Client: The target is a WbqC-like protein from unclassified Bacteroidota: MIILSSHYLPCIEWFRALLSEQDVIIDIHEHFLKQTYRNRANILSSNGKLALSIPVKKFANHTPIVDIKIENGFPWQHQHWQAIVSAYNSAPYFLYYQDYFKPLFEKEFTSLVEWNTELLKVCLKLMKLDLSIQYSDNYYKCMSDDVDYRMLISPKNKEEVITPTYHQVFSEKLLFEPNLSIVDVLFNHGPRWKEFL

The starting nanobody, numbered sequentially, is: EVQLVESGGGLVQPGGSLRLSCAASGSTFRILLMAWYRQAPGKGRELVAGISSKGRTQYADSVKGRFTISRDNAKNTLYLQMNSLRPEDTAVYYCAFLILDLVTDEWYEYWGQGTLVTVSS

Backbone model:
Amino acid sequence: MIILSSHYLPCIEWFRALLSEQDVIIDIHEHFLKQTYRNRANILSSNGKLALSIPVKKFANHTPIVDIKIENGFPWQHQHWQAIVSAYNSAPYFLYYQDYFKPLFEKEFTSLVEWNTELLKVCLKLMKLDLSIQYSDNYYKCMSDDVDYRMLISPKNKEEVITPTYHQVFSEKLLFEPNLSIVDVLFNHGPRWKEFL
Amino acid sequence: EVQLVESGGGLVQPGGSLRLSCAASGSTFRILLMAWYRQAPGKGRELVAGISSKGRTQYADSVKGRFTISRDNAKNTLYLQMNSLRPEDTAVYYCAFLILDLVTDEWYEYWGQGTLVTVSS
Repeated sequence: MIILSSHYLPCIEWFRALLSEQDVIIDIHEHFLKQTYRNRANILSSNGKLALSIPVKKFANHTPIVDIKIENGFPWQHQHWQAIVSAYNSAPYFLYYQDYFKPLFEKEFTSLVEWNTELLKVCLKLMKLDLSIQYSDNYYKCMSDDVDYRMLISPKNKEEVITPTYHQVFSEKLLFEPNLSIVDVLFNHGPRWKEFL
Repeated sequence: EVQLVESGGGLVQPGGSLRLSCAASGSTFRILLMAWYRQAPGKGRELVAGISSKGRTQYADSVKGRFTISRDNAKNTLYLQMNSLRPEDTAVYYCAFLILDLVTDEWYEYWGQGTLVTVSS
């Protein structure tokens, strides 16, 4: 069993784990951790790597991620969408793919996991993947044959993630940024996304 | 099965105009996105302009205000009107379509064979 966390617009590394030919569970009953991909996605702007962080309401220690609420007192959906448009307006497939994402950025969400899940469904649809994804009912206890990515796929992990290089919007000005949100691959390469995982 | 055929390339002097066409043939598909790319000698292929099934357009900065992308849905034909041509616009121009195949329910990308545009005196 591959064990993953619920991530915001998950990175390439997360999708490589999802597509590893093993059964996958997303643990929505793990404790939420700040400053992780659970509420943060990296994209490439004209000024370099940009972190999009979803504000969350105050929560007690050991709060399951399924119980984490989004702080909608700030216009974070508008800010994130404008950042995505600015970063990807010149990407070949953004012109079509934006119509699948934009409605979600125009609808209010209170649950972080619900938000992450609805965005994941859009990504899977654009990738033409018909996957039956299992979500935990309780904290998932890791077994000896399991591969647990819940703490390994993190912006704090200093180990280099080796992924194929590919064309990014700002390749003429900026060095290649590895392991960004999957949307960087989708907006630039569309149906050929498999070549870059 | 979809086939794309470009036409309208040729030799033109700086400041001149050309109109490229790309016709799609085949059946049982829906066109989702159409685009023009170009490839100059020794360079990679670059996006020039795109148009979505909803009519939303995009242009490379180097061609904004000079090039206009359009389509004729009845003929499954994509156009590129190129005005105020410069020597830097010299390239092989390719059309590319993102297609939903209605039989397989799969998305495919199809490319034309390319048409040469040369801007020179």

Consultant: All structures and binding effects here are computed, not measured.

Client: The first step is G50I+S52I+L98M. In CDR2, Gly50 grazes target Leu95 and Ser52 rests against it; CDR3's Leu98 contacts target Tyr93 and Pro191. Is binding impaired?

Consultant: Yes, severely, by prediction. No reliable complex emerges, perhaps because two isoleucines crowd target Leu95. We keep the starting design.

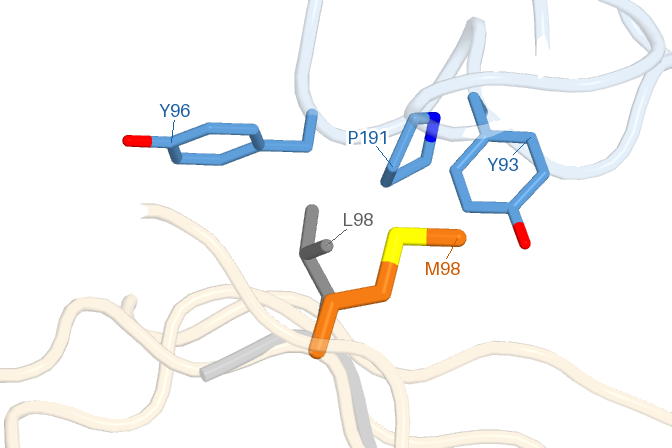
L98M near target Tyr93, Tyr96 and Pro191, overlaid on the earlier pose, with the old side chain gray, the new orange and target residues blue. Only one of the repeated predictions is pictured each time, with dashes for its possible hydrogen bonds; the description keeps to bonds found in a majority of the models.

Client: What's the verdict on L32F+I51L+D105I? CDR1's Leu32 meets target Tyr96, Ile51 brushes target Leu95, and CDR3's Asp105 makes a backbone hydrogen bond to target Lys128.

Consultant: Unfavorable: much weaker predicted binding, with no settled placement. Isoleucine may suit the lysine's neighborhood less than an acid does.

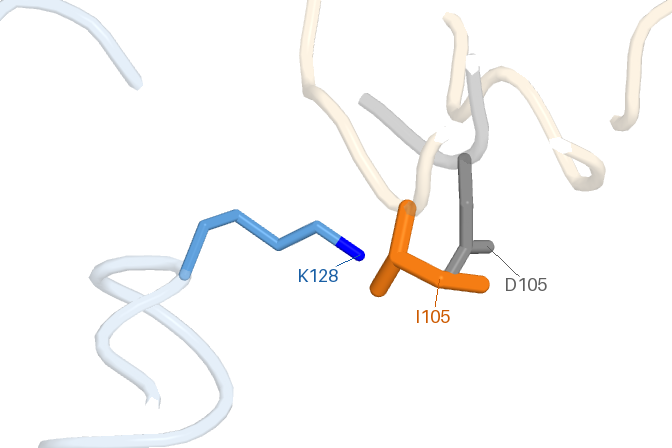
D105I by target Lys128, overlaid on the earlier pose.

Client: Take S52N+Q58Y+W107I. Ser52 and Gln58 contact target Leu95, and Gln58 hydrogen-bonds to target Pro92's backbone. CDR3's Trp107 lies against target Tyr96, Tyr97, Leu126 and Lys128. Claim: binding stays about equal. True or false?

Consultant: False; the variant is predicted to bind far better and becomes the best design so far. Asn52 hydrogen-bonds to target Asp99 and Leu95's backbone, Tyr58 covers target Asn89, Ser90 and Leu95, and Ile107 meets target Lys128 and Pro191. Binder Leu98 gains target Tyr96, while binder Lys54 loses its salt bridge and Arg56 its backbone hydrogen bond. The amide and ring plausibly fit around target Leu95 better, but no swap can be credited alone.

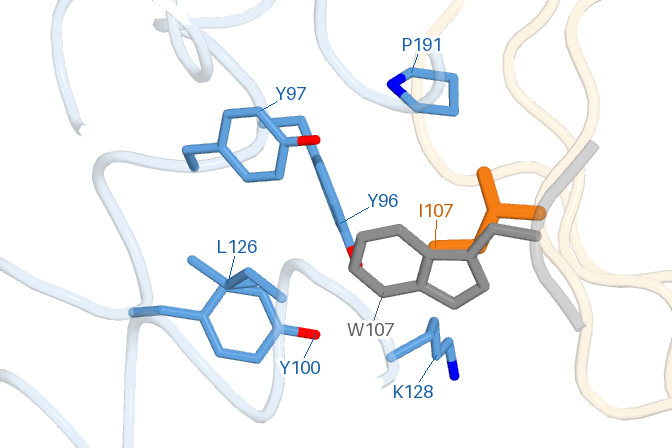
W107I among target Tyr96, Tyr97, Leu126, Lys128 and Pro191.

Client: Building on that, is binding preserved, improved or reduced following L32Y+L33F+N52V? Leu32 touches target Tyr96, Leu33 touches target Tyr93, Leu95 and Tyr96, and Asn52 makes those hydrogen bonds.

Consultant: Sharply reduced in the prediction, without a dependable pose. Valine's side chain cannot hydrogen-bond, and the rings may be too bulky.

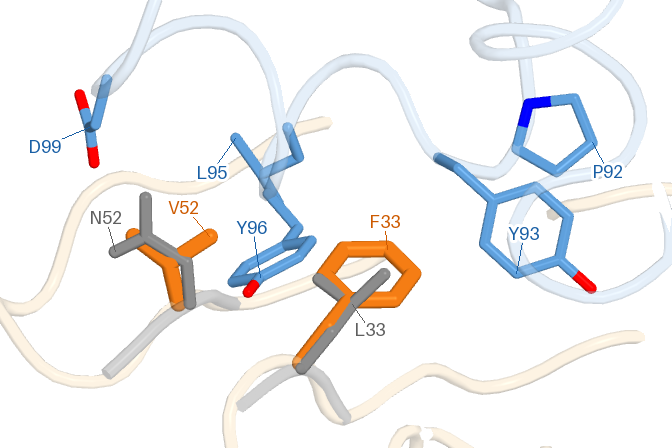
L33F+N52V near target Tyr93, Leu95 and Asp99, overlaid on the earlier pose.

Client: In what direction, if any, would R56M+L98V+D105H move binding? Arg56 and Asp105 form salt bridges with target Asp99 and Lys128, respectively; Leu98 contacts target Tyr93, Tyr96 and Pro191.

Consultant: Steeply downward, as modelled, with no convincing complex. Removing both charged partners is a plausible cause.

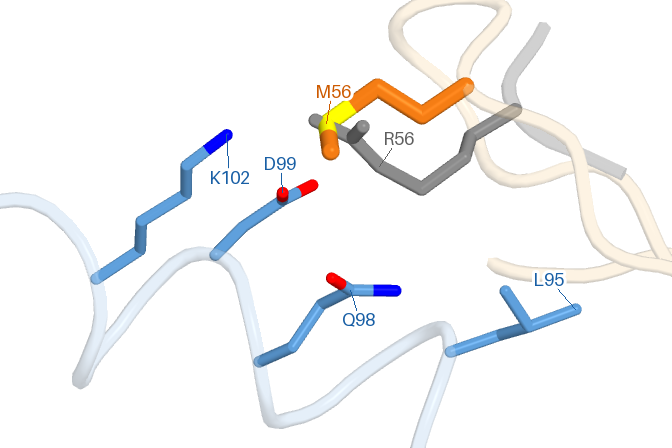
R56M near target Leu95, Asp99 and Lys102.

Client: Is binding impaired by L32V+R56K+D105Y? Leu32 meets target Tyr96, and the other two hold those salt bridges.

Consultant: Yes, predicted binding falls heavily, and placement is uncertain. Lysine keeps the charge at 56, but valine shortens the reach and tyrosine removes an acid.

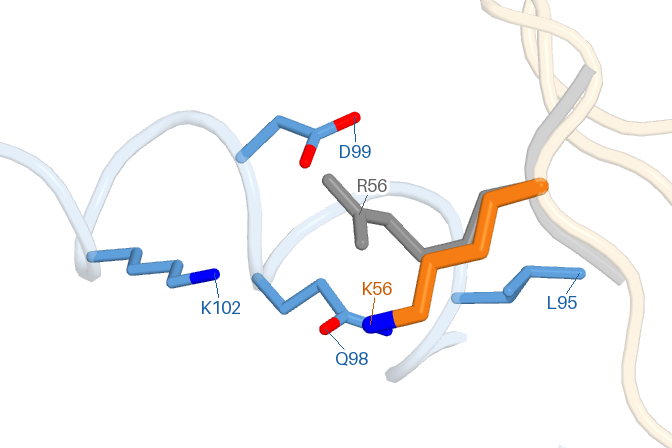
R56K near target Asp99 and Lys102, overlaid on the earlier pose.

Client: And the verdict on R56W+L98F+I107V? Arg56 pairs with target Asp99, Leu98 adjoins the target's tyrosines, and Ile107 contacts target Lys128 and Pro191.

Consultant: Unfavorable: far weaker computed binding, and no trustworthy pose. Tryptophan cannot form the salt bridge, and phenylalanine may crowd the tyrosines.

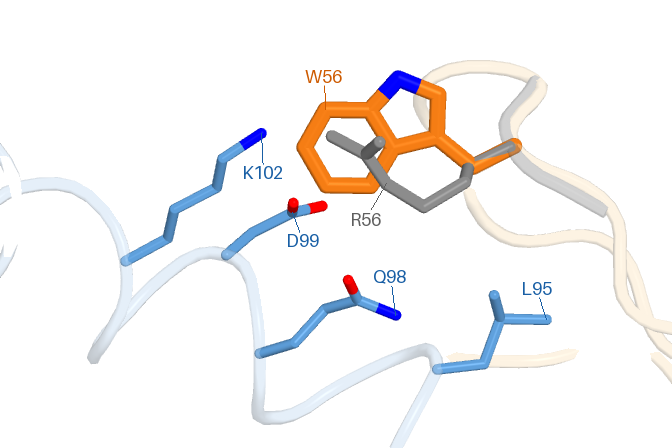
R56W near target Leu95 and Asp99, overlaid on the earlier pose.

Client: In L32D+N52G+L98V, both leucines start against target Tyr96, and Asn52 bonds to target Leu95 and Asp99. Claim: this binds about as well as the best design so far.

Consultant: False; it is predicted to bind far worse, with no clear docking. Aspartate puts charge on a greasy patch and glycine removes the amide, both probably costly.

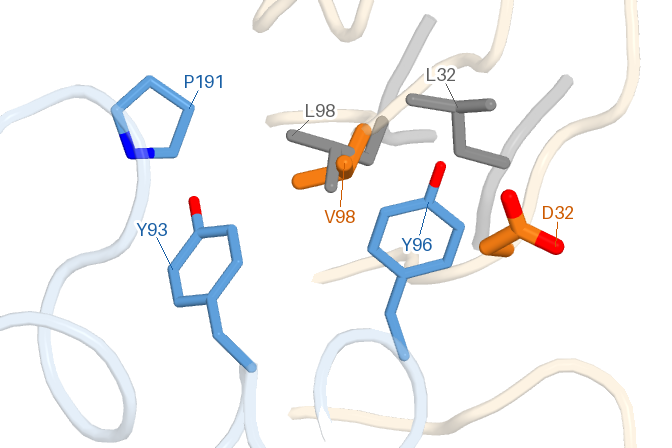
L98V+L32D near target Tyr93, Tyr96 and Pro191.

Client: Gly50 and Ile51 only skim target Leu95, and CDR3's Leu100 skims target Lys128. Does G50K+I51V+L100Q preserve, improve or reduce binding?

Consultant: It greatly reduces predicted binding, leaving the complex unresolved. Such faint contacts explain little, though position 50 may lack room for lysine.

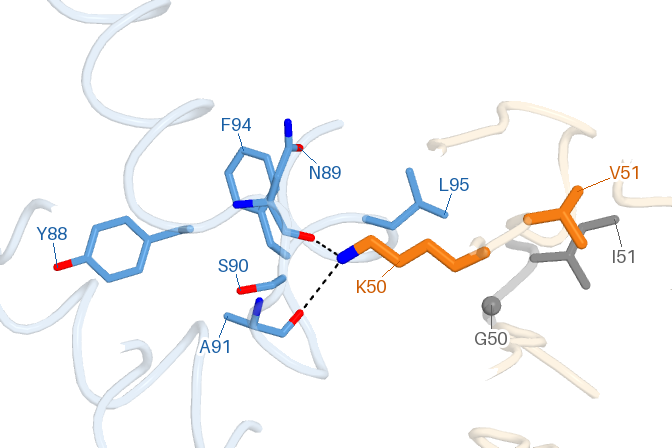
G50K+I51V near target Ala91, Phe94 and Leu95.

Client: Which way would I51T+Y58S+L98I move binding? Ile51 grazes target Leu95, Tyr58 covers target Asn89, Ser90 and Leu95, and Leu98 meets target Tyr93, Tyr96 and Pro191.

Consultant: Far downward, by prediction, with no firm pose. Serine gives up the ring's broad surface, and isoleucine's different branching may fit poorly.

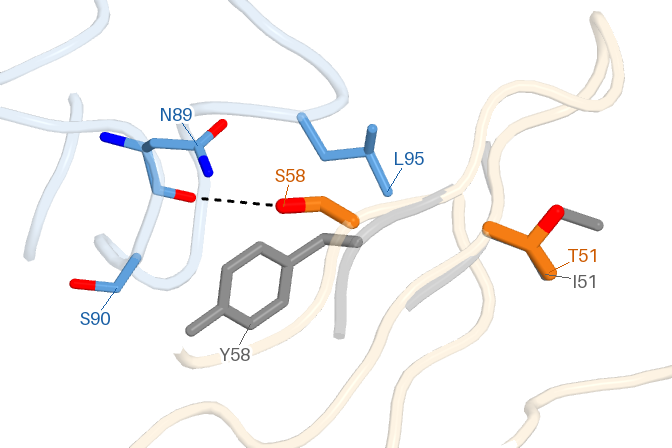
Y58S+I51T near target Asn89, Ser90 and Leu95.

Client: Does L32F+L33I+D105W impair binding? Both leucines contact target Tyr96, and Asp105 pairs with target Lys128.

Consultant: Yes, the modelled loss is large, and no credible complex forms. All three replacements are hydrophobic, suggesting greasiness cannot substitute for shape and charge.

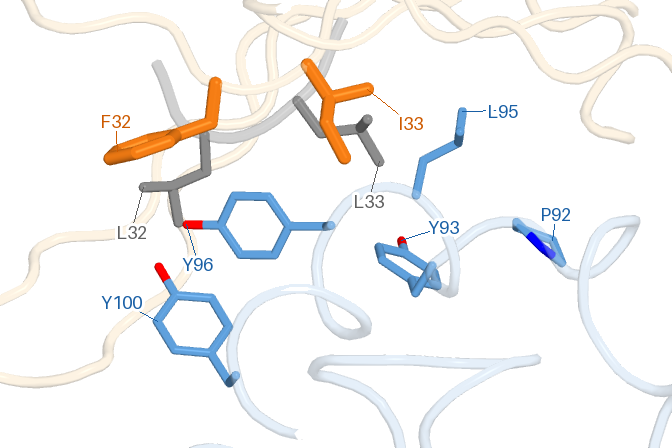
L33I+L32F near target Tyr93, Leu95 and Tyr96.

Client: What's the verdict on L32I+R56N+Y58N? Leu32 touches target Tyr96, Arg56 bridges to target Asp99, and Tyr58 lies over target Asn89, Ser90 and Leu95.

Consultant: Unfavorable: much weaker predicted binding. Ile32 retains its contact, and Asn58 adds a hydrogen bond to target Asn89's backbone, but Asn56 hardly reaches the target. Binder Lys54 regains its bridge to target Asp99, and framework Tyr37 meets target Pro92. These gains apparently cannot offset losing the binder's Arg56 and Asp105 salt bridges, Asn52's bond to target Asp99 and Leu33's contact with target Tyr96.

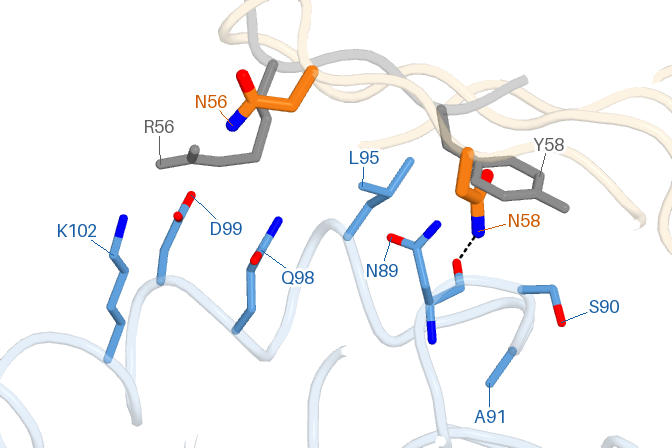
Y58N+R56N near target Asn89, Leu95 and Asp99.

Client: With L32F+L98S+D105K, we replace two leucines touching target Tyr96 and the partner of target Lys128. Binding stays about equal: true or false?

Consultant: False; computed binding is far worse, with no assured pose. Serine offers little hydrophobic surface, and Lys105 may repel the target's lysine.

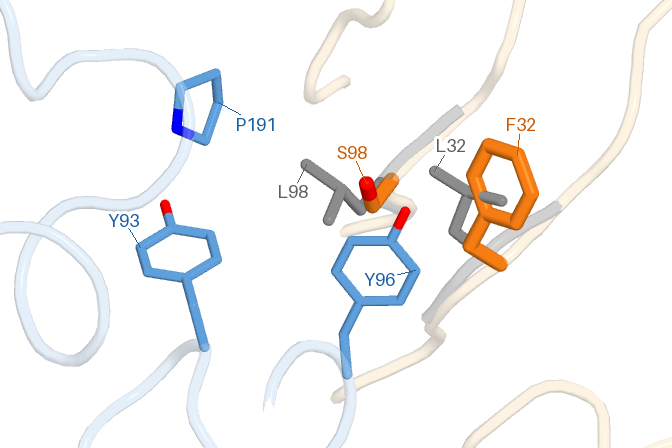
L98S+L32F near target Tyr93, Tyr96 and Pro191, overlaid on the earlier pose.

Client: Is binding preserved, improved or reduced following L32N+L33I+N52G? The leucines meet target Tyr96, and Asn52 bonds to target Leu95 and Asp99.

Consultant: Predicted to be much reduced, without reliable docking. Disturbed packing and missing hydrogen bonds could both contribute.

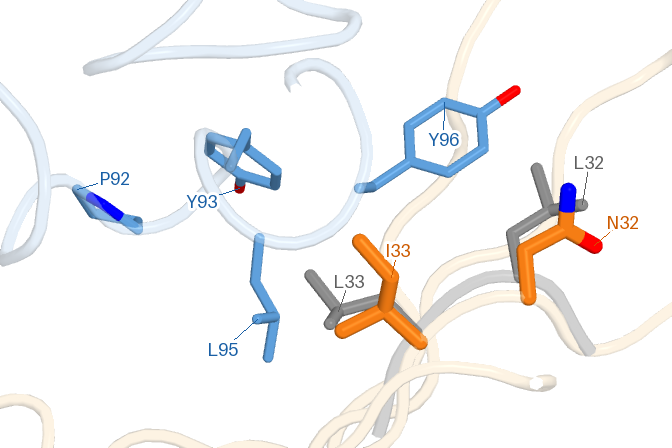
L33I+L32N near target Tyr93, Leu95 and Tyr96, overlaid on the earlier pose.

Client: Where would I51R+I107S+E109W move binding? Ile51 brushes target Leu95, Ile107 contacts target Lys128 and Pro191, and CDR3's Glu109 hydrogen-bonds to target Tyr93.

Consultant: Sharply downward in the model, with placement in doubt. CDR3 probably loses both a hydrophobic contact and a hydrogen-bond acceptor.

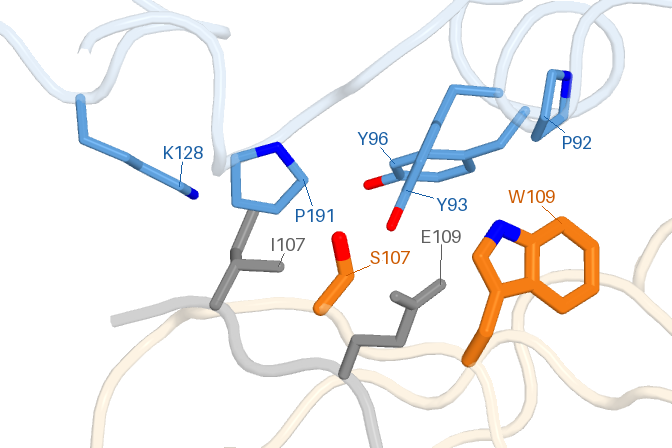
I107S+E109W near target Tyr93, Lys128 and Pro191.

Client: Is binding impaired by T28S+R30E+L100N? CDR1's Thr28 and Arg30 have no persistent target contact, and Leu100 just grazes target Lys128.

Consultant: Not at all; predicted binding is enhanced, making this the best design so far. Ser28 and Glu30 still make no lasting contact, and Asn100 only grazes target Lys128. The contacts don't explain the gain; loop shape or overall charge might.

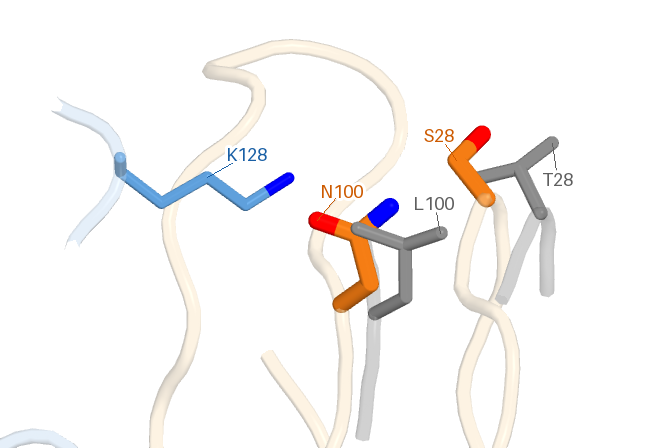
L100N+T28S, with target Lys128.

Client: From that design, what's the verdict on L33Y+G50I+N52V? All three old residues touch target Leu95, Gly50 only faintly, and Asn52 also bonds to target Asp99.

Consultant: Unfavorable: far weaker predicted binding and no secure pose. Crowding around target Leu95 and lost hydrogen bonds are likely causes.

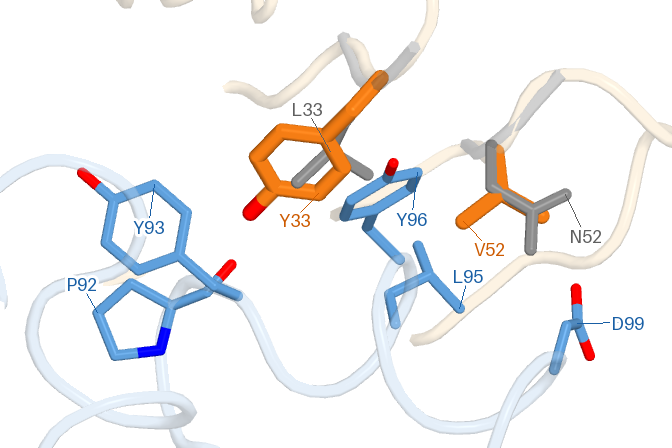
L33Y+N52V near target Tyr93, Leu95 and Asp99, overlaid on the earlier pose.

Client: For K54E+R56D+Y58N, Lys54 skims target Asp99, Arg56 pairs with it, and Tyr58 covers target Asn89, Ser90 and Leu95. Claim: binding matches the best design so far.

Consultant: False; it is predicted to be far worse. Glu54 remains peripheral, while Asp56 sits near target Asp99, probably repelling it. Asn58 bonds to target Asn89's backbone but packs only against target Leu95. Binder Asn52 loses its bond to target Asp99, and binder Asp105 its salt bridge.

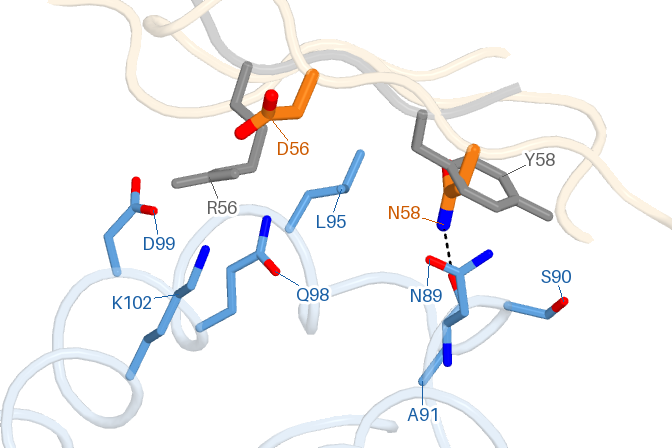
Y58N+R56D near target Asn89, Leu95 and Asp99.

Client: Which design comes out best overall?

Consultant: The one combining S52N+Q58Y+W107I with T28S+R30E+L100N. Its interface is confidently modelled, and it is predicted to bind far better than the start: EVQLVESGGGLVQPGGSLRLSCAASGSSFEILLMAWYRQAPGKGRELVAGINSKGRTYYADSVKGRFTISRDNAKNTLYLQMNSLRPEDTAVYYCAFLINDLVTDEIYEYWGQGTLVTVSS

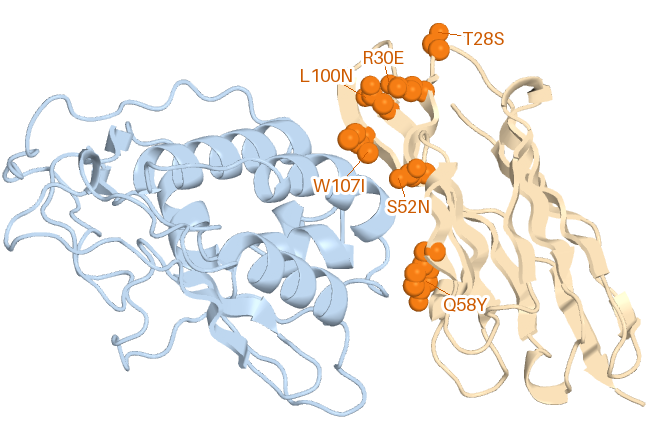
The final complex, with the target pale blue, the binder pale orange and changed side chains as orange spheres.

Client: So what does this target want from a binder?

Consultant: The predictions favor a close hydrophobic fit over target Tyr93, Leu95, Tyr96 and Pro191, supplied by binder leucines at 32, 33 and 98, tyrosine at 58 and isoleucine at 107. Around it, they favor polar partners: binder Asn52 for target Leu95's backbone and Asp99, Arg56 for target Asp99, Asp105 for target Lys128, and Glu109 for target Tyr93.

They disfavor bulk at binder position 50, reshaping those three leucines, removing the amide at 52 or the ring at 58, and neutralizing or reversing the charges at 56 and 105. Since every step combines swaps, these preferences for individual positions remain inferences.